# Substitutions in a minibinder against a Rhizophagus myb-type protein

The target is an HTH myb-type domain-containing protein from Rhizophagus.

Target sequence: MASVSIFSKEDDNLIIQYMKEFGHHRNPFTLTSSLMPKYTRKQIRQRWNEYLNPKLYHGPLGDREKNYIIELAQKHRMSKVINWKHVICDLERQFDKHYSQNQIKNYWYAN

Starting binder sequence: QPESLYEILLRLMRRQGFGSFSAEQIESFLRIMQAEQAGDAQAIQQQEEREDQQDEEEDRRRRRRRRQ

Predicted structure:
Amino acid sequence: MASVSIFSKEDDNLIIQYMKEFGHHRNPFTLTSSLMPKYTRKQIRQRWNEYLNPKLYHGPLGDREKNYIIELAQKHRMSKVINWKHVICDLERQFDKHYSQNQIKNYWYAN
Amino acid sequence: QPESLYEILLRLMRRQGFGSFSAEQIESFLRIMQAEQAGDAQAIQQQEEREDQQDEEEDRRRRRRRRQ
């Protein structure tokens, strides 16, 4: 399932360290990428949100979560593009869990 | 009092070793810090949102291809 990652263990540890320092700022991934120019902001954000964040919820989606995802995807749809950042933000606020964006997208696009 | 981004950068330099960051990295970090202080953080977020929107459309296309 997991392919070979471009991220070294050392770089993963730096990302974790920098997110501890910058996580409360408005643009933490942009700040992190400025100190790690080998990676783009998008690459760092994806690595953090899908793998490195220690608060990630790894359990299954319940019925309440599934129903709310449908509602949120409609709420945050603009011109056929869903703003998944806002969907995840509202979902996390409602259920007090940190979700993998891929888990949420996989549910939406499979249904 | 909350620690400023400048103080955080100095602590990181001490921890990782002075000279561990190039002048370009330091300048880039300080530029982002100055944008946040000047209220330009909204413009940074708007550009990030536009890039994210494009990425989401590409991801949607990739997922449809995989299901077929």

All structures and binding outcomes described here are computed predictions rather than measurements.

## Round 1: I to W at position 8, R to H at 11, R to W at 15, F to L at 29

These binder substitutions are predicted to impair binding severely. Originally, I8 lies against target E21 and F22, both arginines form salt bridges with target E21, and F29 covers target F22, L31 and L35. The variant cannot be placed reliably, but it may disturb both charge pairing and hydrophobic fit. The starting design is kept.

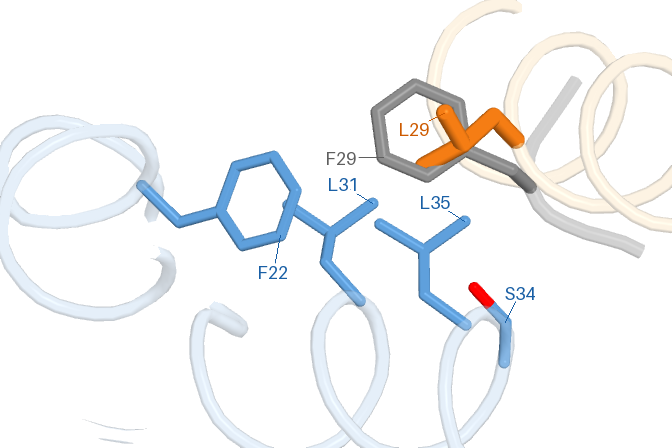
F to L at position 29 beside target F22, L31, S34 and L35, with the old side chain gray, the new one orange and target residues blue. Here and below, any dashes link polar atoms that lie close in one sampled model; some don't hold up in repeat predictions, and the text doesn't count them.

## Round 2: A to G at position 41, E to L at 48 and 49, D to A at 52

The combination is predicted to weaken binding and is dropped. In the binder's third helix, L48 still touches target R41 but cannot reproduce the glutamate's salt bridge to it or hydrogen bond to target T30. A52 gives up bridges to target R41 and R45. Removing several acids at once probably suits this basic patch poorly.

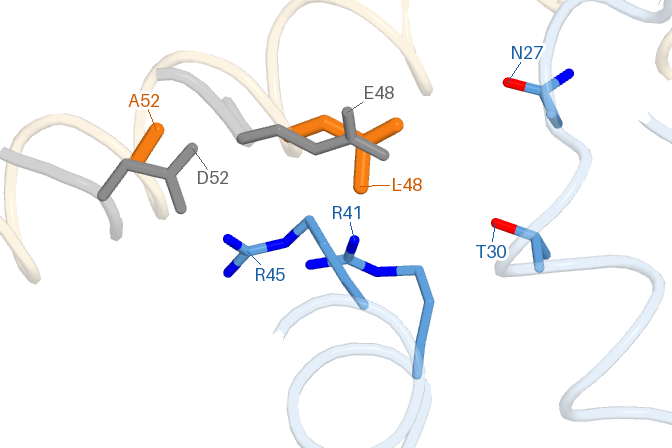
E to L at position 48 and D to A at 52, near target N27, T30, R41 and R45.

## Round 3: I to V at position 8, L to F at 12, E to R at 48, R to E at 67

Predicted binding is far weaker, so the starting design stays. No dependable arrangement emerges to show new contacts. The first-helix substitutions reshape a surface that fitted target Y18, E21 and F22, while R48 puts a positive charge where glutamate paired with target R41. Either could contribute.

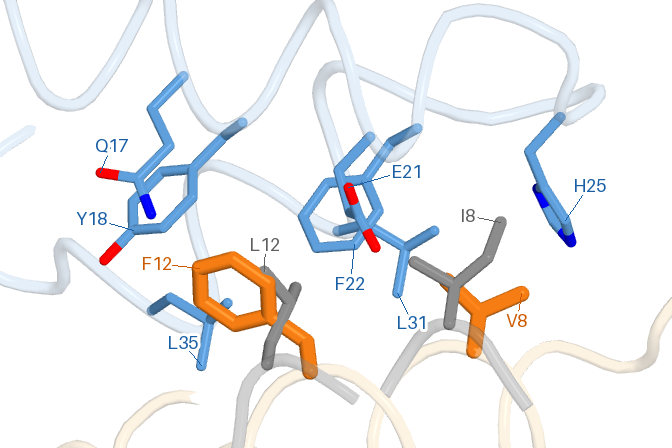
L to F at position 12 and I to V at 8, facing target Y18, E21 and F22.

## Round 4: R to H at position 15, F to W at 29, D to K at 55, E to H at 56

This set is predicted to impair binding and is not kept. W29 retains the phenylalanine's hydrophobic partners, but the other substitutions give up salt bridges to target E21, K42 and K105. The binder shifts, with K55 reaching target S33 and Y39 and L5 leaving target F22 and H25. The new contacts apparently fail to repay the losses.

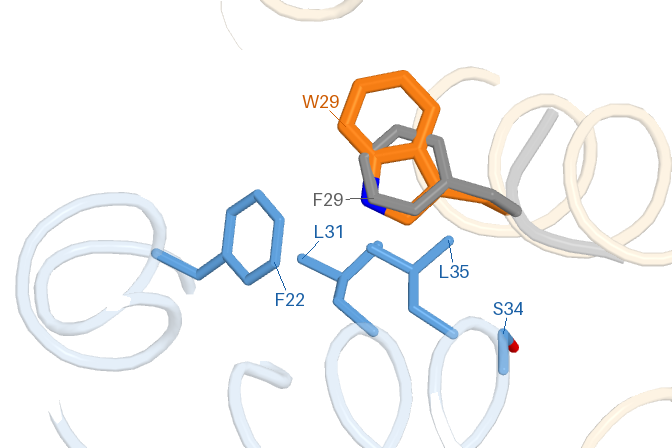
F to W at position 29, with target F22, L31, S34 and L35.

## Round 5: Q to E at position 45, E to D at 49, D to G at 52, E to A at 57

Predicted binding is essentially unchanged, and the starting design remains. Position 45 loses its contact with target R26, and position 52 its bridges to target R41 and R45. Nearby acids may compensate, since E51 now pairs with target R45 and E48 with target K85.

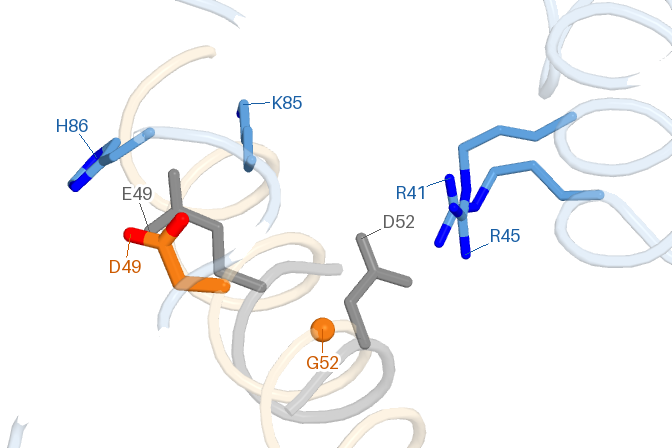
D to G at position 52 and E to D at 49, near target R41, R45, K85 and H86.

## Round 6: E to S at position 56, D to F at 59

The pair is predicted neither to strengthen nor to weaken binding, and is set aside. Both acids formed salt bridges with target K105, and E56 also rested against target W84. Neither replacement holds a lasting contact, suggesting that these interactions contribute little.

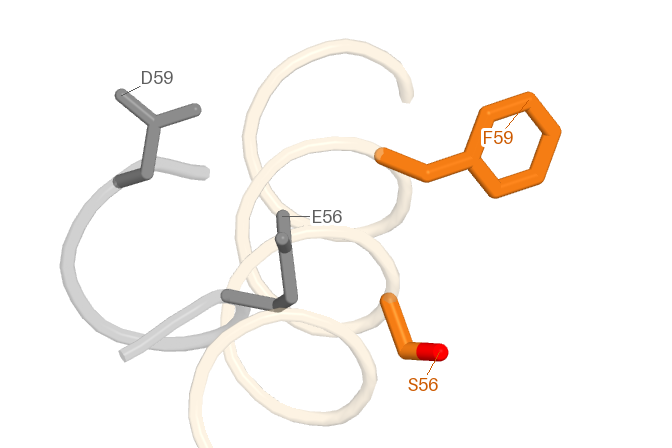
E to S at position 56 and D to F at 59, with the old binder overlaid on the new pose.

## Round 7: E to Q at position 51, R to Y at 67

Binding is predicted to stay about the same, so neither is adopted. Neutral Q51 loses the salt bridge to target R41, and Y67 loses the arginine's hold on target Y109. Both contacts appear dispensable, perhaps because other binder residues share these partners.

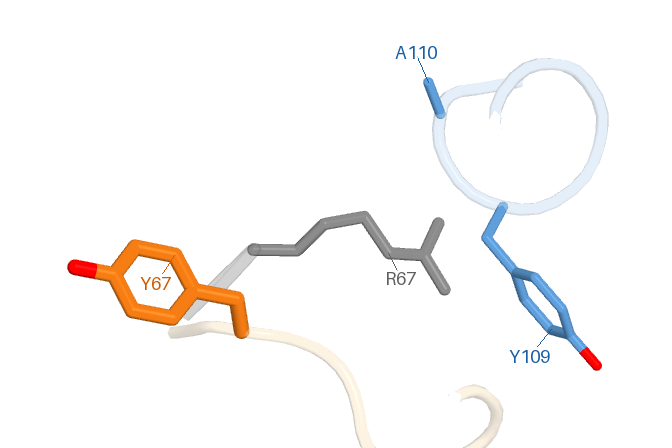
R to Y at position 67, beside target Y109 and A110.

## Round 8: L to F at position 5, L to H at 12, E to L at 56, E to Q at 57

Together these are predicted to weaken binding greatly, and they are discarded. L5 had nestled against target F22, H25 and L31, and L12 against target Y18, E21 and F22. The new placement is uncertain. Since positions 56 and 57 tolerated earlier changes, the likelier cause is a bulkier or more polar group replacing those leucines.

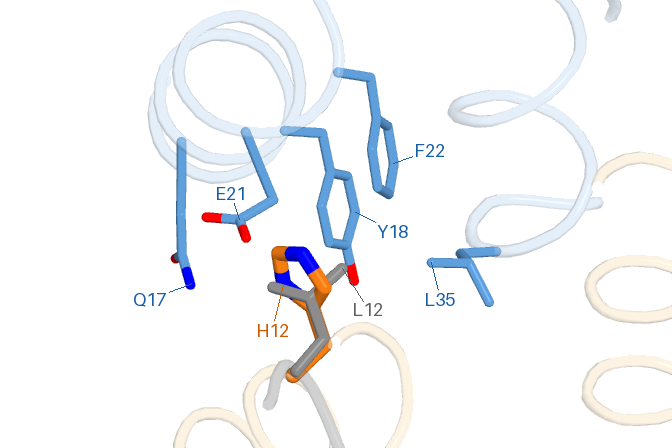
L to H at position 12, among target Y18, E21, F22 and L35.

## Round 9: Q to M at position 25, E to N at 48

These substitutions are predicted to improve binding, and both enter the best design so far. In the second helix, M25 trades a hydrogen bond to the backbone of target L35 for packing against that residue, while still touching target P37. Methionine suits such nonpolar neighbors. N48 keeps the hydrogen bond to target T30 and replaces the salt bridge to target R41 with hydrogen bonds. The backbones of A41 and Q45 also gain bonds to target N27. Neither substitution can be credited alone.

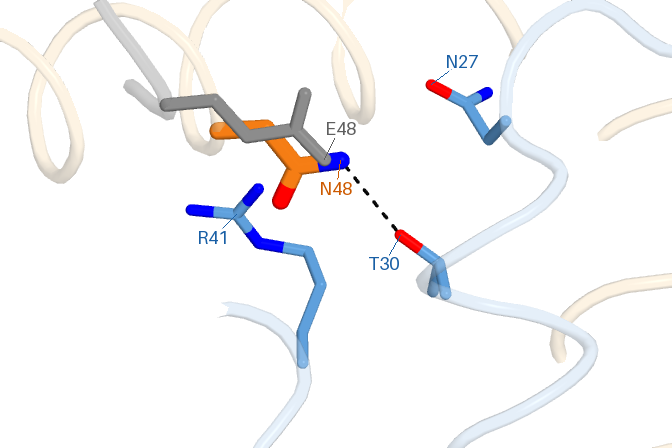
E to N at position 48, with target N27, T30 and R41.

## Round 10: L to M at position 12, Q to L at 16, M to H at 25, I to Y at 32

Predicted binding falls sharply, and the round 9 design stands. L16 cannot maintain the hydrogen bond to target Y18, and H25 brings a polar ring against target L35 and P37. Yet M12 adds contact with target E21 and Y32 bonds to target N27, so the contacts do not fully explain so large a drop.

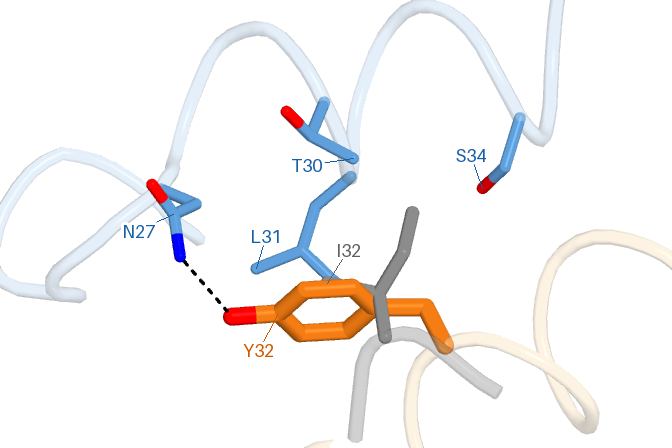
I to Y at position 32, near target N27, T30, L31 and S34.

## Round 11: F to A at position 18, I to V at 32

The smaller side chains leave predicted binding much as it was and are not carried forward. Loop position 18 has no stable target contact in either form. V32 meets target T30 and L31 as isoleucine did, so the lost carbon seems unimportant.

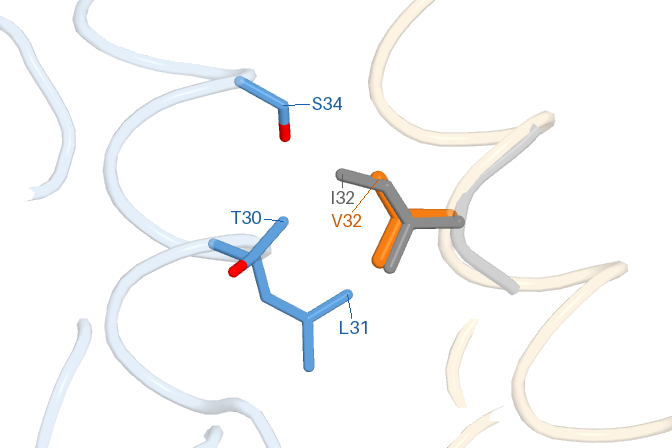
I to V at position 32, against target T30, L31 and S34.

## Round 12: R to K at position 11, F to R at 29

This pair is predicted to impair binding severely and is rejected. The complex is too uncertain to show new contacts. K11 preserves the charge that paired with target E21, whereas R29 introduces charge where phenylalanine covered target F22, L31 and L35. The cost of burying that charge is the more plausible explanation.

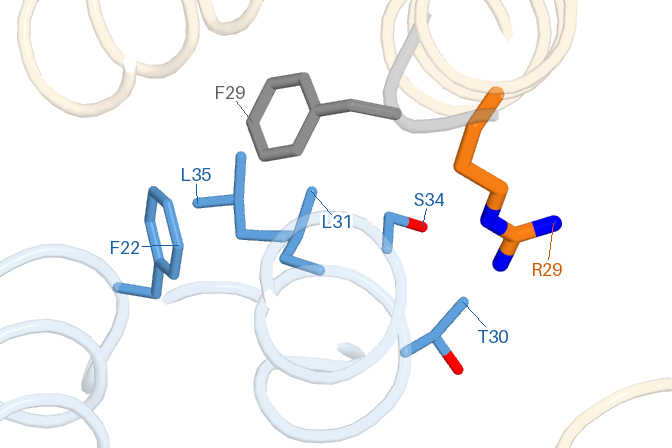
F to R at position 29, facing target F22, L31 and L35.

## Round 13: A to G at position 41, I to L at 44, R to Q at 60, R to H at 63

The group is predicted to strengthen binding, and all four join the best design so far. G41 and L44 preserve contact with target N27. Q60 leaves target Y109 to lie against target V81 and I82, hydrogen bonding to the latter's backbone. H63 stays on target Y109 but drops the arginine's other contacts, while R64 gains a bond to the backbone of target K80. Engaging this target loop may explain the gain, though no substitution is tested alone.

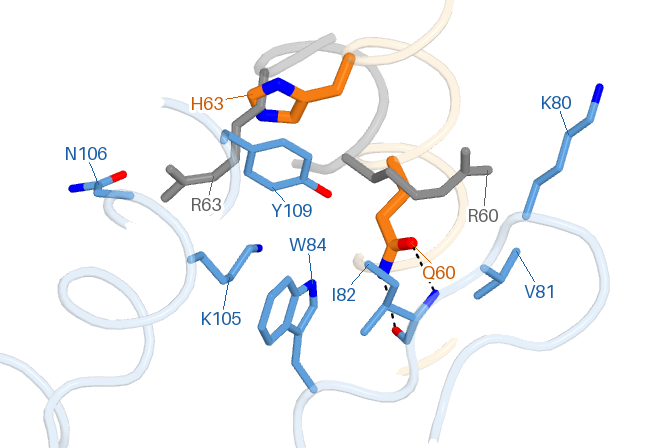
R to Q at position 60 and R to H at 63, near target K80, V81, I82 and Y109.

## Round 14: I to E at position 8, Q to E at 42, E to K at 56, R to Q at 67

Much weaker binding is predicted, so the round 13 design is retained. E8 only grazes target E21 and F22, where isoleucine sat closely, and L5 slips off target F22 and H25. K56 forfeits the bridge to target K105, while positions 42 and 67 keep their contacts. An acid beside acidic and aromatic target residues is a likely liability at position 8.

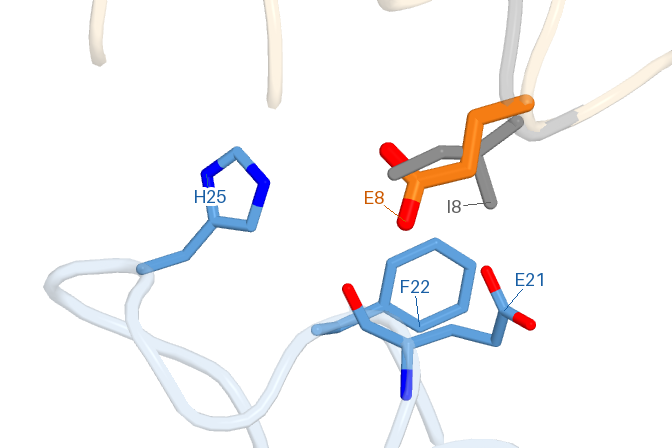
I to E at position 8, beside target E21, F22 and H25.

## Round 15: L to Y at position 5, E to H at 36, L to F at 44, R to N at 64

These are predicted to weaken binding and are left behind. Y5 loses the leucine's contacts with target F22, H25 and L31, possibly because its ring does not fit. H36 still bonds to target N27, but F44 hardly reaches that residue, and N64 loses the bond to target K80.

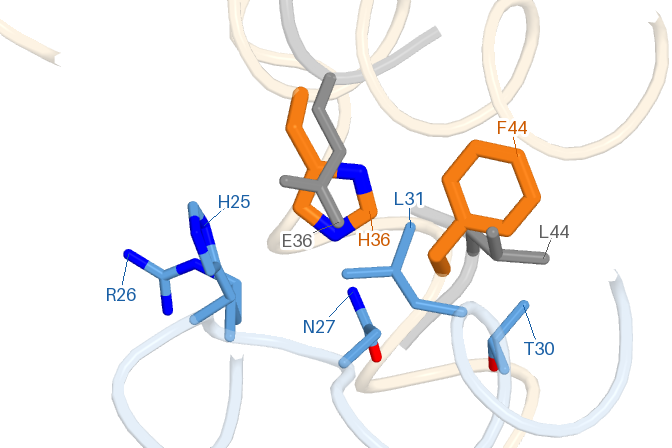
E to H at position 36 and L to F at 44, around target H25, R26 and N27.

## Round 16: Q to M at position 45, R to I at 67

No appreciable change in binding is predicted, and neither is kept. M45 loses target R26 but retains its bond to target N27, which uses the binder's backbone and needs no polar side chain. I67 releases target Y109, again suggesting that the binder's tip matters little.

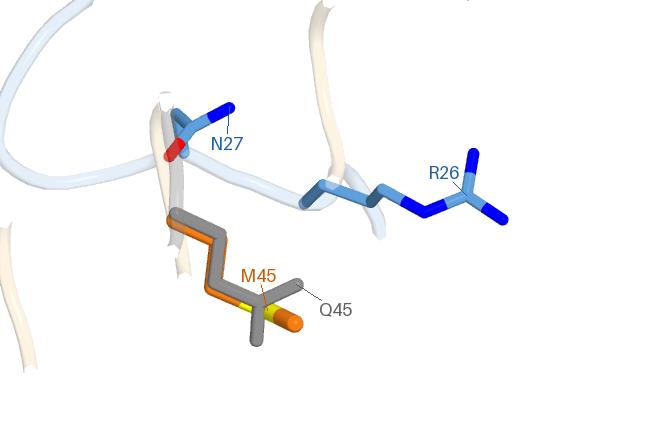
Q to M at position 45, with target R26 and N27.

## Round 17: L to W at position 12, F to L at 29, L to H at 44, R to Q at 64

The set is predicted to impair binding greatly and is discarded. W12 reaches more of the target than leucine did, but L29 abandons target F22 and L31, and L5 also loses target F22. H44 and Q64 only brush their former partners. A larger residue at 12 apparently cannot make up for packing lost elsewhere.

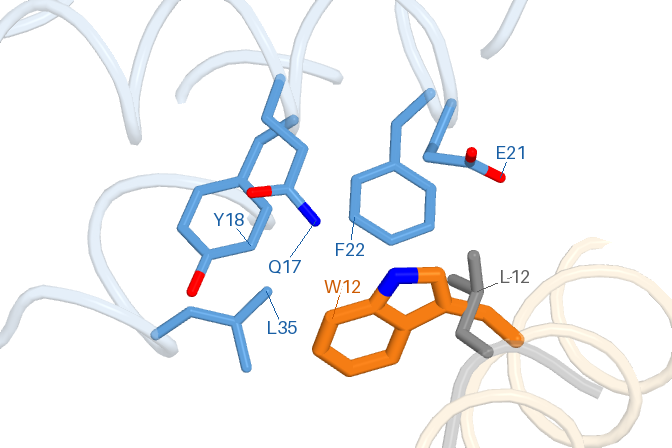
L to W at position 12 near target Y18, E21, F22 and L35, with the old binder overlaid on the new pose.

## Round 18: E to R at position 51, D to E at 55

Predicted binding holds roughly level, leaving the best design so far unchanged. E55 preserves the salt bridge to target K42. R51 turns attraction to target R41 into a meeting of like charges, perhaps tolerated because long, flexible side chains can turn toward water.

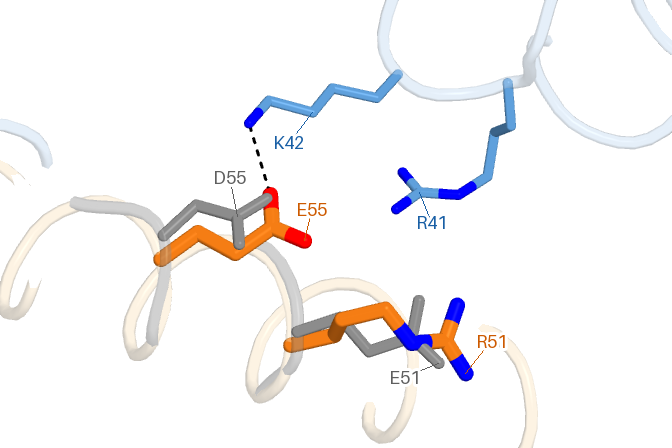
E to R at position 51 and D to E at 55, opposite target R41 and K42.

## Round 19: Q to R at position 16, L to I at 44, Q to R at 60, H to Y at 63

These substitutions are predicted to weaken binding and are not adopted. R16 loses the hydrogen bond to target Y18, while I44 and Y63 keep their partners. R60 returns from target V81 and I82 to target Y109, and R64 lets go of target K80. This partial reversal of round 13 supports a role for that loop without isolating it.

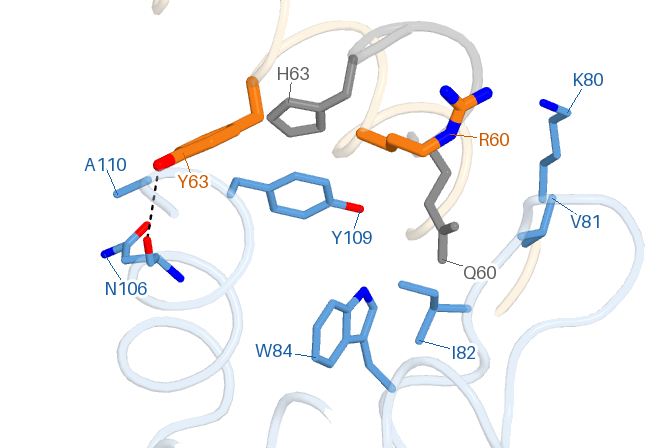
Q to R at position 60 and H to Y at 63, near target K80, V81, I82 and Y109.

## The final design and what the target favors

The best design overall comes from round 13 and is predicted to bind far more strongly than the start. It carries M25, G41, L44, N48, Q60 and H63.

Final binder sequence: QPESLYEILLRLMRRQGFGSFSAEMIESFLRIMQAEQAGDGQALQQQNEREDQQDEEEDQRRHRRRRQ

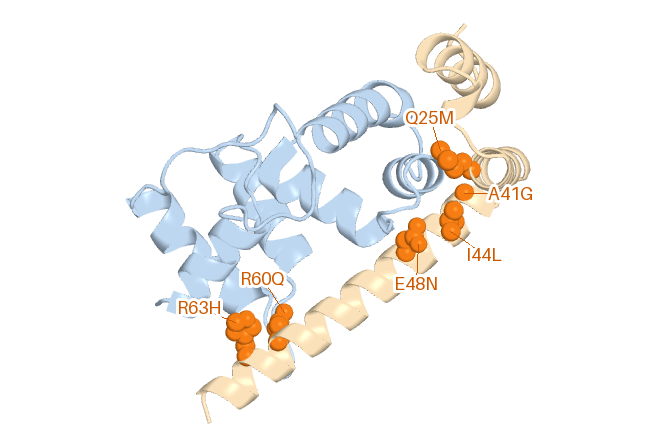
The final complex, with the target pale blue, the binder pale orange and side chains that differ from the start as orange spheres.

The predictions favor a closely fitted hydrophobic face over target Y18, F22, L31, L35 and P37. The binder supplies it with aliphatic residues at 5, 8 and 12, phenylalanine at 29, methionine at 25 and isoleucine or valine at 32. At its edge, R11 pairs with target E21 and Q16 bonds to target Y18.

Along the third helix, the predictions favor neutral hydrogen bonding groups: asparagine at 48 for target T30 and R41, and glutamine at 60, supported by R64, for the target loop from K80 to I82. Acids complement target R41, K42, R45 and K105, although those at 51, 52, 56 and 59 each appear replaceable, as does the arginine at 67.

Because substitutions always come in groups, these preferences are inferences. They argue against charge at 8 or 29, shrinking F29, crowding the first helix with rings, and stripping several acids from positions 48 to 52 at once.